The target was L-rhamnose mutarotase from Pseudoalteromonas rubra, with the sequence: MNSEVGLKTYGFTIKLRNEAAKERYFQYHKSVWPEVHDALDDIGVRSVQIFFMDELTLFMHMETENDFVPYDSFAAAMGLHPRVQGWDDIMHMELLERWPENDSKTEWAVMNKIYHYDTRDVEIEGVDR

The starting binder was a 116-residue nanobody (VHH), with the sequence: QVQLVESGGGLVRTGGSLRLSCAASGSLSDFLIFKWYRQAPGLQREWIATILSEDGVDYASSVEGRFTGSRENEETVYLYLNNLEPEDTAVYYCEVFDVDDGEVYWGQGTQVTVSS

Backbone model:
């Protein structure tokens, strides 16, 4: 079965709090806790890549099943294992910084996808952006 | 064996203040995350605060600005309850998550009653 057929893609961005937080963040991601990976799989996430260039700014690309809904699905993951909530607490309370426009939440900001091209999956999308 | 002891609850008038404490003991690791919850009769347990470190504290919007969490040391946290209202009447629970062993422990709770 070709699981790439019908997958959704997302871009997210967030800030690191400072250089020390960046070092810790990178270190944590050298050995992500198995329970975190299990939770991502459970909520329909199929791949995750996190990128850094400078400016204490991270970008995350994510491929998901069609029933994945940002924020709702992330919230559901927190209930799957105490270590998932523990991981999230560490990331968002000490290492990552909320976007100013979303004062009530410590969350990755969903980016607008302005272009999509995938030679493997064009007939399913049927839409040229 | 792990034990959590909450204390500091009591009866107080509207506008009053209390300090709750939670002390963890036993076979715990050095990496603990504390949370405060409360439960009023007939309602679901409500998250109040997460205390990760001295500076890493987060609050529910219903109590932000009135409640302050702080960490005394690796095994003891406080919750300062200020400007209390009758709606704050509940049993307050401490939860500790031991990050290294992946286990969650709960205290028995301490009663806070706010009178008019």
């Amino acid at each position: 079965m070709n699981s790439e057929v019908g997958l959704k893609t997302y871009g997210f961005t967030i800030k690191l709090r400072n250089e020390a937080a960046k070092e810790r963040y990178f270190q944590y991601h050298k050995s992500v806790w198995p329970e975190v990976h299990d939770a991502l799989d459970d909520i329909g996430v199929r791949s995750v890549q996190i990128f850094f260039m400078d400016e204490l700014t991270l970008f995350m690309h994510m491929e998901t099943e069609n029933d994945f809904v940002p924020y709702d699905s992330f919230a559901a993951a927190m209930g799957l294992h105490p270590r998932v909530q523990g991981w999230d607490d560490i990331m968002h309370m000490e290492l990552l910084e909320r976007w100013p426009e979303n004062d009530s939440k410590t969350e990755w900001a969903v980016m607008n996808k302005i272009y999509h091209y995938d030679t493997r999956d064009v007939e399913i999308e049927g839409v040229d952006r | 064996q792990v034990q959590l002891v909450e204390s500091g609850g009591g009866l107080v008038r509207t506008g009053g203040s209390l300090r709750l404490s939670c002390a963890a003991s036993g076979s715990l690791s050095d990496f603990l995350i504390f949370k405060w919850y409360r439960q009023a009769p007939g309602l679901q347990r409500e998250w109040i605060a997460t205390i990760l470190s001295e500076d890493g504290v987060d609050y529910a919007s219903s109590v932000e600005g009135r409640f302050t969490g702080s960490r005394e040391n690796e095994e003891t946290v406080y919750l300062y309850l200020n400007n209390l209202e009758p709606e704050d009447t509940a049993v307050y629970y401490c939860e500790v998550f031991d990050v290294d062993d992946g286990e969650v422990y709960w205290g028995q709770g301490t009663q806070v009653t706010v009178s008019s």

The site lay mainly on a helical stretch of the target comprising Pro82, Arg83, Gly86, Asp89, Ile90, Met93 and Glu94, with Trp33 and Arg98 also in contact. Residues are numbered sequentially along each chain, not by an antibody scheme. Each trial introduced mutations into the best design so far, called the template, and was compared with it. All structures and binding outcomes described here were computed, and none was measured.

The first trial made F97N in CDR3, where the phenylalanine had rested against target Pro82, Arg83 and Gly86. With this mutation the predicted verdict was improvement, and the variant became the template. Binder Asn97 stayed against Pro82 and hydrogen-bonded to its backbone, a polar contact that probably suited the spot better than a ring. Binder Ile33, Lys35 and Val99 gained packing on target Asp89, Gln85 and Gly86, respectively, while binder Ser53 lost its hydrogen bond to target Glu94.

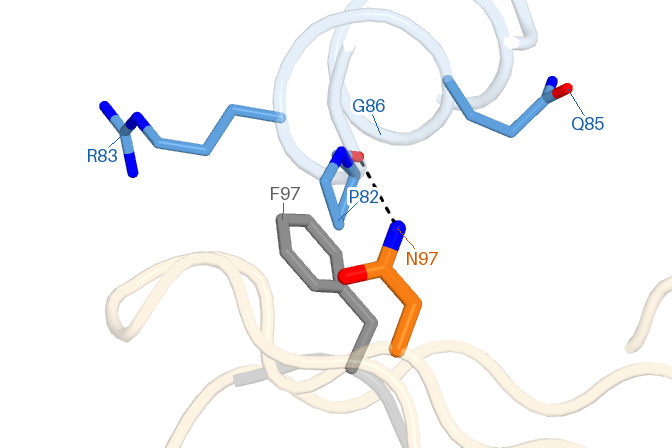
F97N, with the old side chain in gray, the new one in orange, and target Pro82, Arg83, Gln85 and Gly86 in blue. In every panel, a dashed line is a polar contact in that particular model; the text follows the consensus of the predictions, so the two can differ.

The second trial, E54T, changed a CDR2 glutamate that had no stable contact with the target. Predicted affinity fell sharply relative to the template. The threonine made no stable contact either, and although binder Lys35 came away from target Gln85, the contacts did not explain so large a loss.

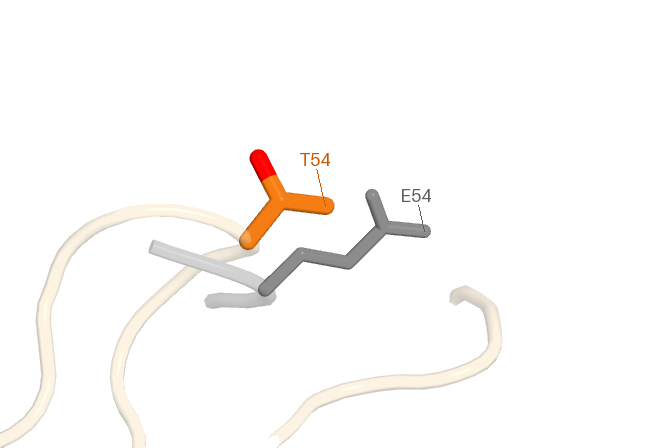
E54T, with no target residue near enough to be drawn.

The third trial combined S53V, V99A and V104I. Binder Ser53 had grazed target Glu94, and binder Val104 had rested on target Pro82. Binder Val99 had packed against target Trp33 and Gly86, with a backbone hydrogen bond to Arg83. The variant was predicted to grip the target far less firmly, and could not be placed reliably on it. Shortening Val99 may have removed useful packing, but that change was not tested alone.

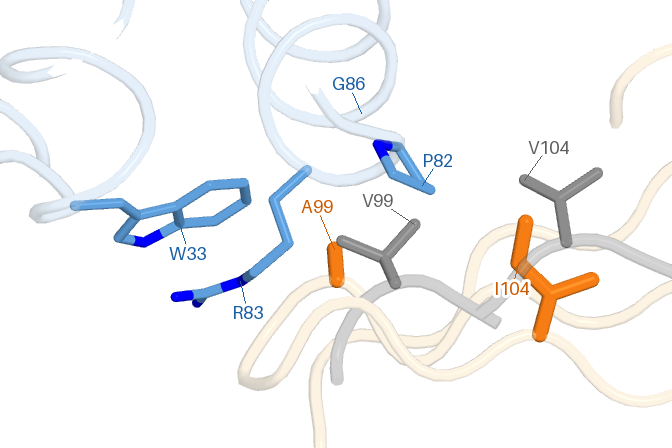
V99A and V104I beside target Trp33, Pro82, Arg83 and Gly86.

The fourth trial, F31L, replaced a CDR1 phenylalanine lying against target Ile90. The variant was predicted to bind better and was kept as the template. Binder Leu31 only brushed target Trp33 and Ile90, while binder Ser53 regained its hydrogen bond to target Glu94. A smaller hydrophobic side chain may have allowed the loops to settle more comfortably.

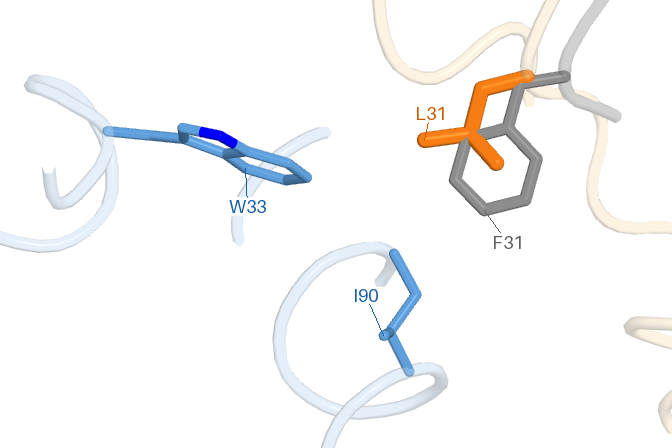
F31L beside target Trp33 and Ile90.

The fifth trial combined G56I, D58K and E103V. Binder Gly56 and Glu103 had made marginal contact with target Met93 and Pro82, respectively, while binder Asp58 had leaned on target Met93 and formed a salt bridge with Arg98. The computed verdict was improvement, and all three mutations entered the template. Binder Ile56 now packed against target Met93 and Glu94, binder Lys58 retained Met93 without the salt bridge, and binder Val103 remained peripheral. Binder Leu31 closed onto target Ile90, and the Ser53 hydrogen bond was lost again. Added hydrophobic cover over Met93 was a plausible cause, although no single mutation could be credited.

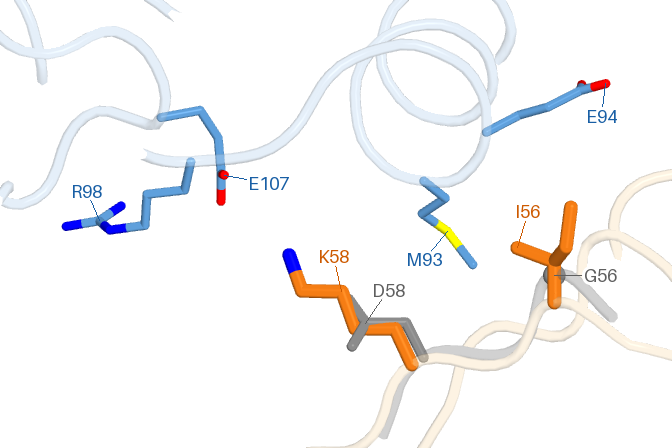
D58K and G56I beside target Met93, Glu94, Arg98 and Glu107.

The sixth trial made I33V, N97S and G102V. In the template, Ile33 rested on target Gly86, Asn97 bonded to the backbone of target Pro82, and Gly102 skimmed target His81, Pro82 and Arg83. Modelled affinity decreased greatly, and no dependable binding arrangement emerged. Shorter side chains at binder positions 33 and 97 might have fallen short of their partners, or the bulk added at 102 might have been enough.

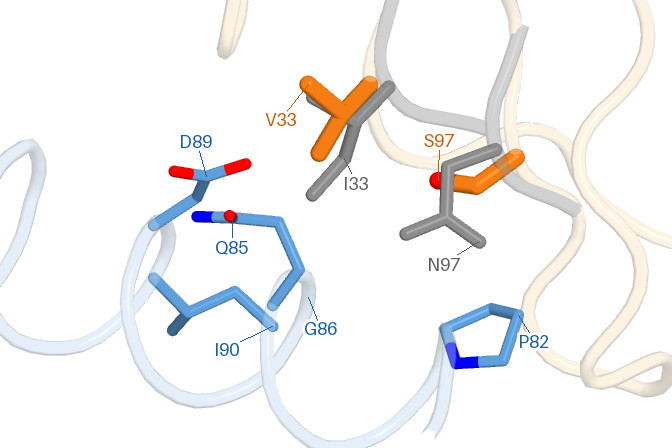
I33V and N97S, laid onto the template's pose, with target Pro82, Gln85, Gly86, Asp89 and Ile90.

The seventh trial combined K35E, L52I and V103I. Binder Lys35 had formed a salt bridge with target Asp89, binder Leu52 had lain across target Ile90, Met93 and Glu94, and binder Val103 had scarcely reached target Pro82. The resulting binder was expected to hold the target far less firmly, and its position was uncertain. A glutamate facing Asp89 would turn attraction into repulsion, a likely contributor, though altered branching at position 52 could also have mattered.

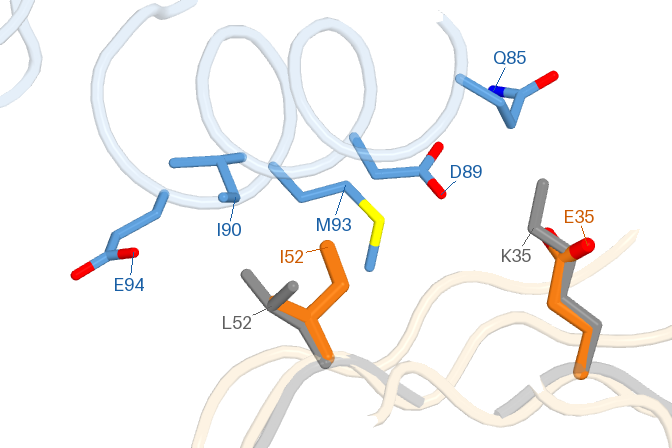
L52I and K35E, laid onto the template's pose, with target Gln85, Asp89, Ile90, Met93 and Glu94.

The eighth trial made G102L alone, at the CDR3 glycine bordering target His81, Pro82 and Arg83. The variant was dropped, with far worse predicted binding and no trustworthy placement. Glycine needs little room and allows backbone angles that other residues resist, and the loop may have depended on either property.

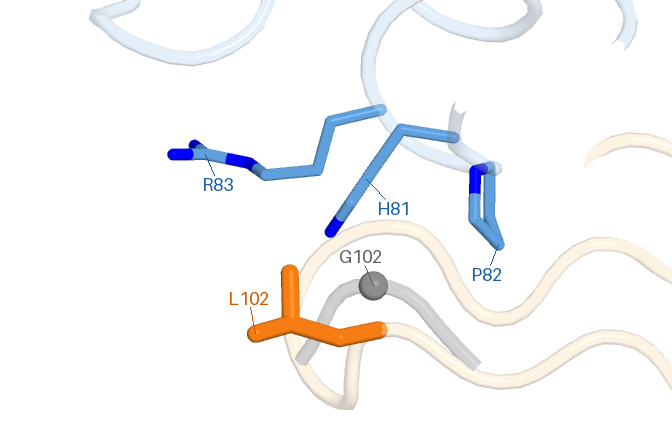
G102L beside target His81, Pro82 and Arg83.

The ninth trial, T50F, changed a CDR2 threonine that sat against target Met93. The predicted verdict was severe impairment. The complex could not be modelled with confidence, possibly because an aromatic ring did not fit where several binder side chains already gathered around Met93.

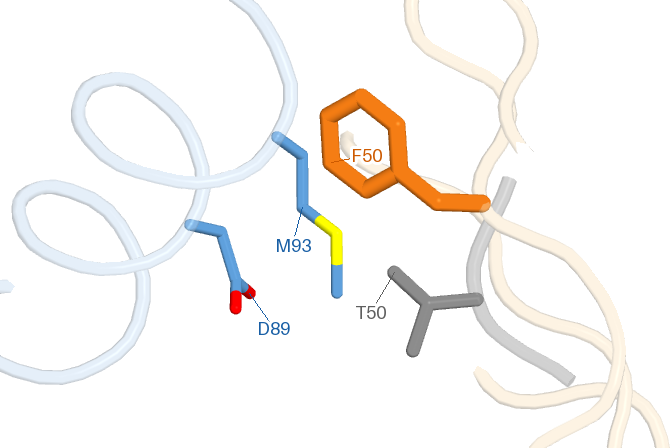
T50F beside target Asp89 and Met93.

The tenth trial, N97I, replaced the asparagine bonded to the backbone of target Pro82. Computed affinity decreased relative to the template. The isoleucine touched target Pro82 and Gln85, but its side chain could not hydrogen-bond. Binder Leu31, Leu52 and Val99 also lost their packing on target Ile90, Glu94 and Gly86, respectively, suggesting that the asparagine helped to seat the wider interface.

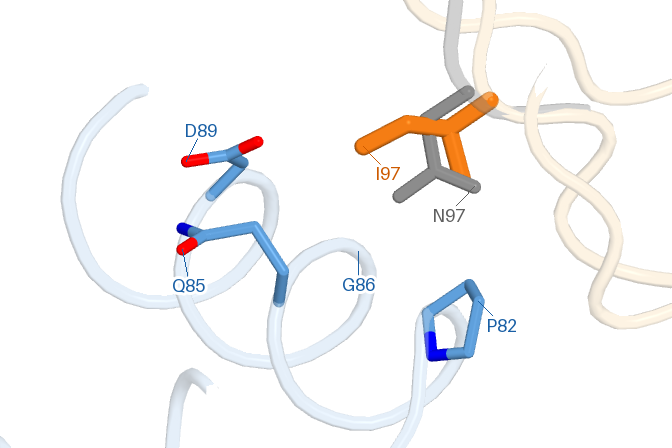
N97I beside target Pro82, Gln85, Gly86 and Asp89.

The eleventh trial combined I33S, K58Y and G102N. Binder Ile33 and Lys58 had packed against target Gly86 and Met93, respectively, and binder Gly102 had grazed target His81 to Arg83. The modelled grip was far weaker, with no reliable arrangement to inspect. Loss of the glycine was again a plausible cause, but could not be separated from the other changes.

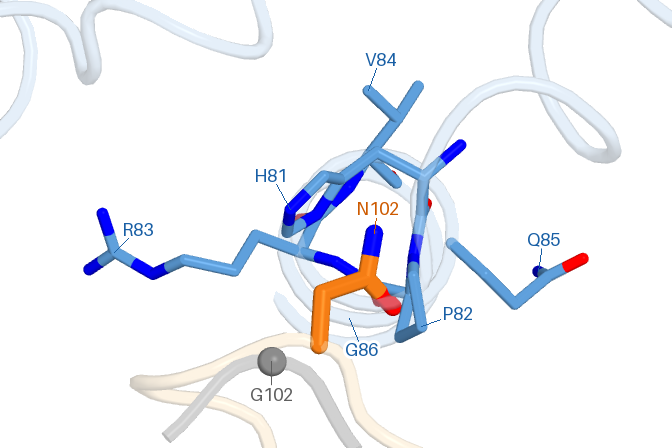
G102N, laid onto the template's pose, with target His81 through Gly86.

The twelfth trial made G102V alone, at the same glycine beside target His81, Pro82 and Arg83. This variant was set aside, as it was predicted to bind far worse and could not be positioned with confidence. The mutation was thus sufficient for a large loss like that of the sixth trial, consistent with a need for space or backbone freedom here.

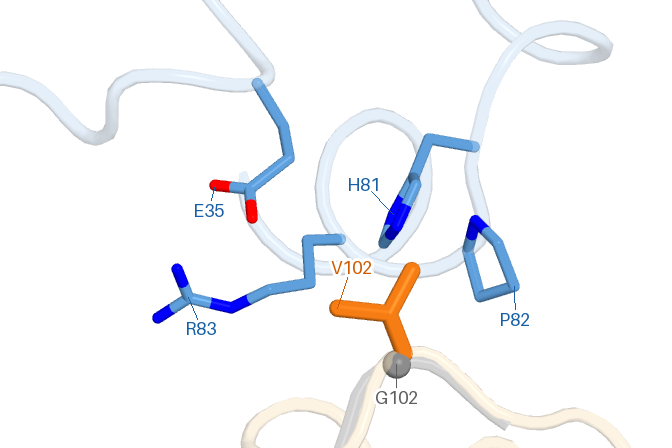
G102V, laid onto the template's pose, with target Glu35, His81, Pro82 and Arg83.

The thirteenth trial made L31E, L52N and G102S. Both binder leucines had rested on target Ile90, with Leu52 extending to Met93 and Glu94, while binder Gly102 had bordered target His81 to Arg83. The computed verdict was a large impairment, and the binding geometry was unresolved. Polar residues probably matched the hydrophobic patch poorly, although removing the glycine might itself have accounted for the result.

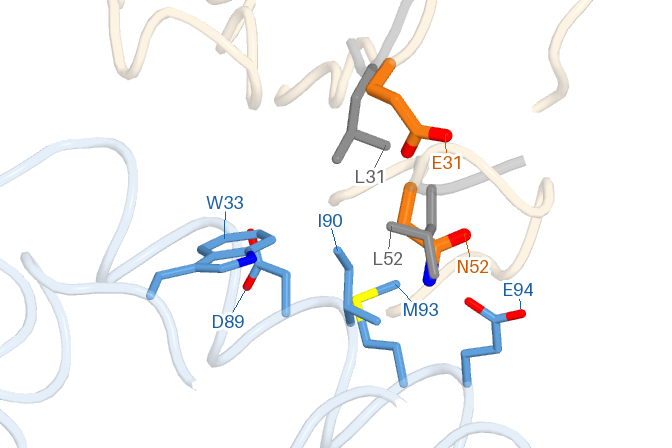
L52N and L31E, laid onto the template's pose, with target Trp33, Asp89, Ile90, Met93 and Glu94.

The fourteenth trial, N97L, returned to the asparagine that touched and hydrogen-bonded to target Pro82. Predicted affinity was lower than the template's. The leucine kept the packing without the bond, and binder Leu31 and Val99 withdrew from target Ile90 and Gly86, respectively. Phenylalanine, isoleucine and leucine had all fared worse than asparagine, which pointed to the hydrogen bond as the useful feature.

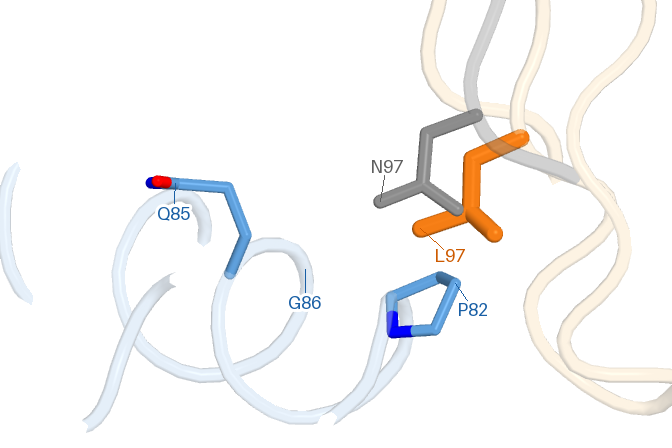
N97L beside target Pro82, Gln85 and Gly86.

The fifteenth trial, D100N, altered a CDR3 aspartate in glancing contact with target Arg83. The binder was predicted to grip about as firmly as before, and the template was retained. The asparagine touched Arg83 just as lightly, so the negative charge had apparently contributed little.

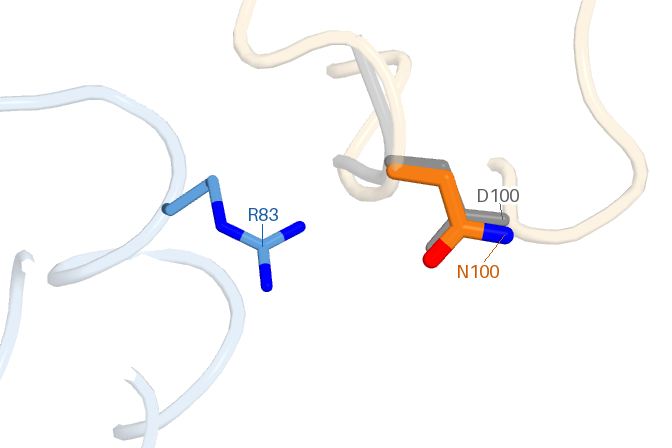
D100N beside target Arg83.

The sixteenth trial combined L31K, V57L and K58D. Binder Leu31 had rested on target Ile90, while binder Val57 had brushed target Met93 and binder Lys58 had packed against it. The variant was dropped for worse predicted binding. Binder Leu57 and Asp58 made much the same contacts as their predecessors. Binder Lys31 kept target Ile90 and hydrogen-bonded to target Tyr28, but lay close to target Arg24. Repulsion between these positive charges may have outweighed the new bond, though L31K was not isolated.

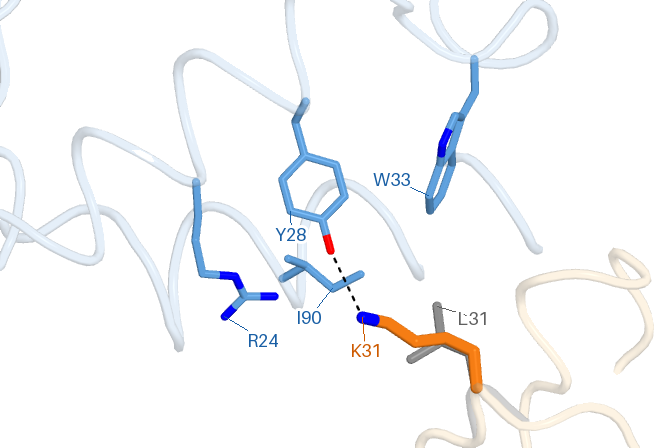
L31K beside target Arg24, Tyr28, Trp33 and Ile90.

The seventeenth trial made I56A, N97L and V104I. Binder Ile56 had covered target Met93 and Glu94, and binder Asn97 and Val104 had met target Pro82. The predicted verdict was impairment. The new residues kept those packing partners, but the hydrogen bond to Pro82 disappeared, as did the packing of binder Leu31 on target Ile90 and binder Val99 on target Gly86. A hydrogen bond from binder Ser53 to target Glu94 and a salt bridge from binder Lys58 to target Asp89 appeared without offsetting the loss. The resemblance to N97L alone suggested that this mutation could explain the result.

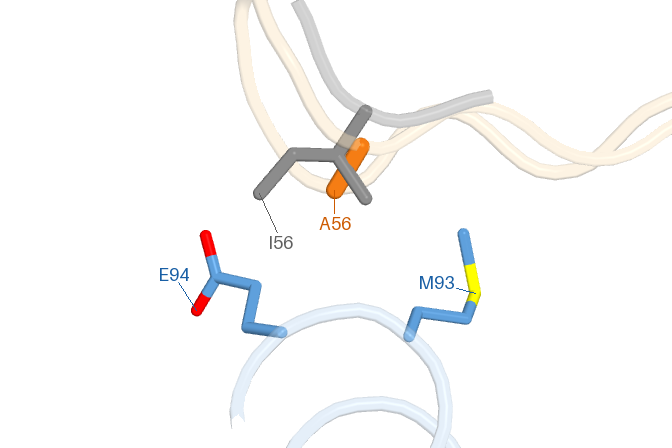
I56A beside target Met93 and Glu94.

The best design overall came from the fifth trial and carried F31L, G56I, D58K, F97N and E103V. It had a confidently modelled interface and was predicted to bind far better than the starting nanobody. Its sequence was: QVQLVESGGGLVRTGGSLRLSCAASGSLSDLLIFKWYRQAPGLQREWIATILSEDIVKYASSVEGRFTGSRENEETVYLYLNNLEPEDTAVYYCEVNDVDDGVVYWGQGTQVTVSS

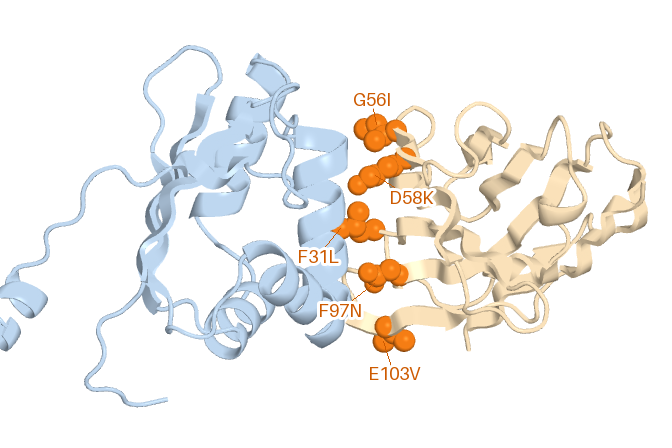
The final complex, with the target in pale blue, the binder in pale orange, and side chains that differ from the start as orange spheres.

Taken together, the predictions favored a binder that laid aliphatic side chains along the target helix and secured them with well-placed polar contacts. At one end, binder Asn97 hydrogen-bonded to the backbone of target Pro82, with binder Val104 alongside, while binder Val99 engaged target Trp33, Arg83 and Gly86. In the middle, binder Ile33 covered target Gly86, and the positive charge of binder Lys35 paired with target Asp89. At the other end, binder Leu31, Leu52 and Ile56, with the compact Thr50 and the long Lys58, surrounded the patch formed by target Ile90 and Met93.

Single mutations argued against aromatic bulk at binder positions 31 and 50, hydrophobic residues at 97, and replacing Gly102. They also favored keeping Glu54, for reasons the contacts did not reveal. Combined mutations suggested, less certainly, avoiding a negative charge at 35, either charge at 31, and small or polar replacements at 33, 52 and 99.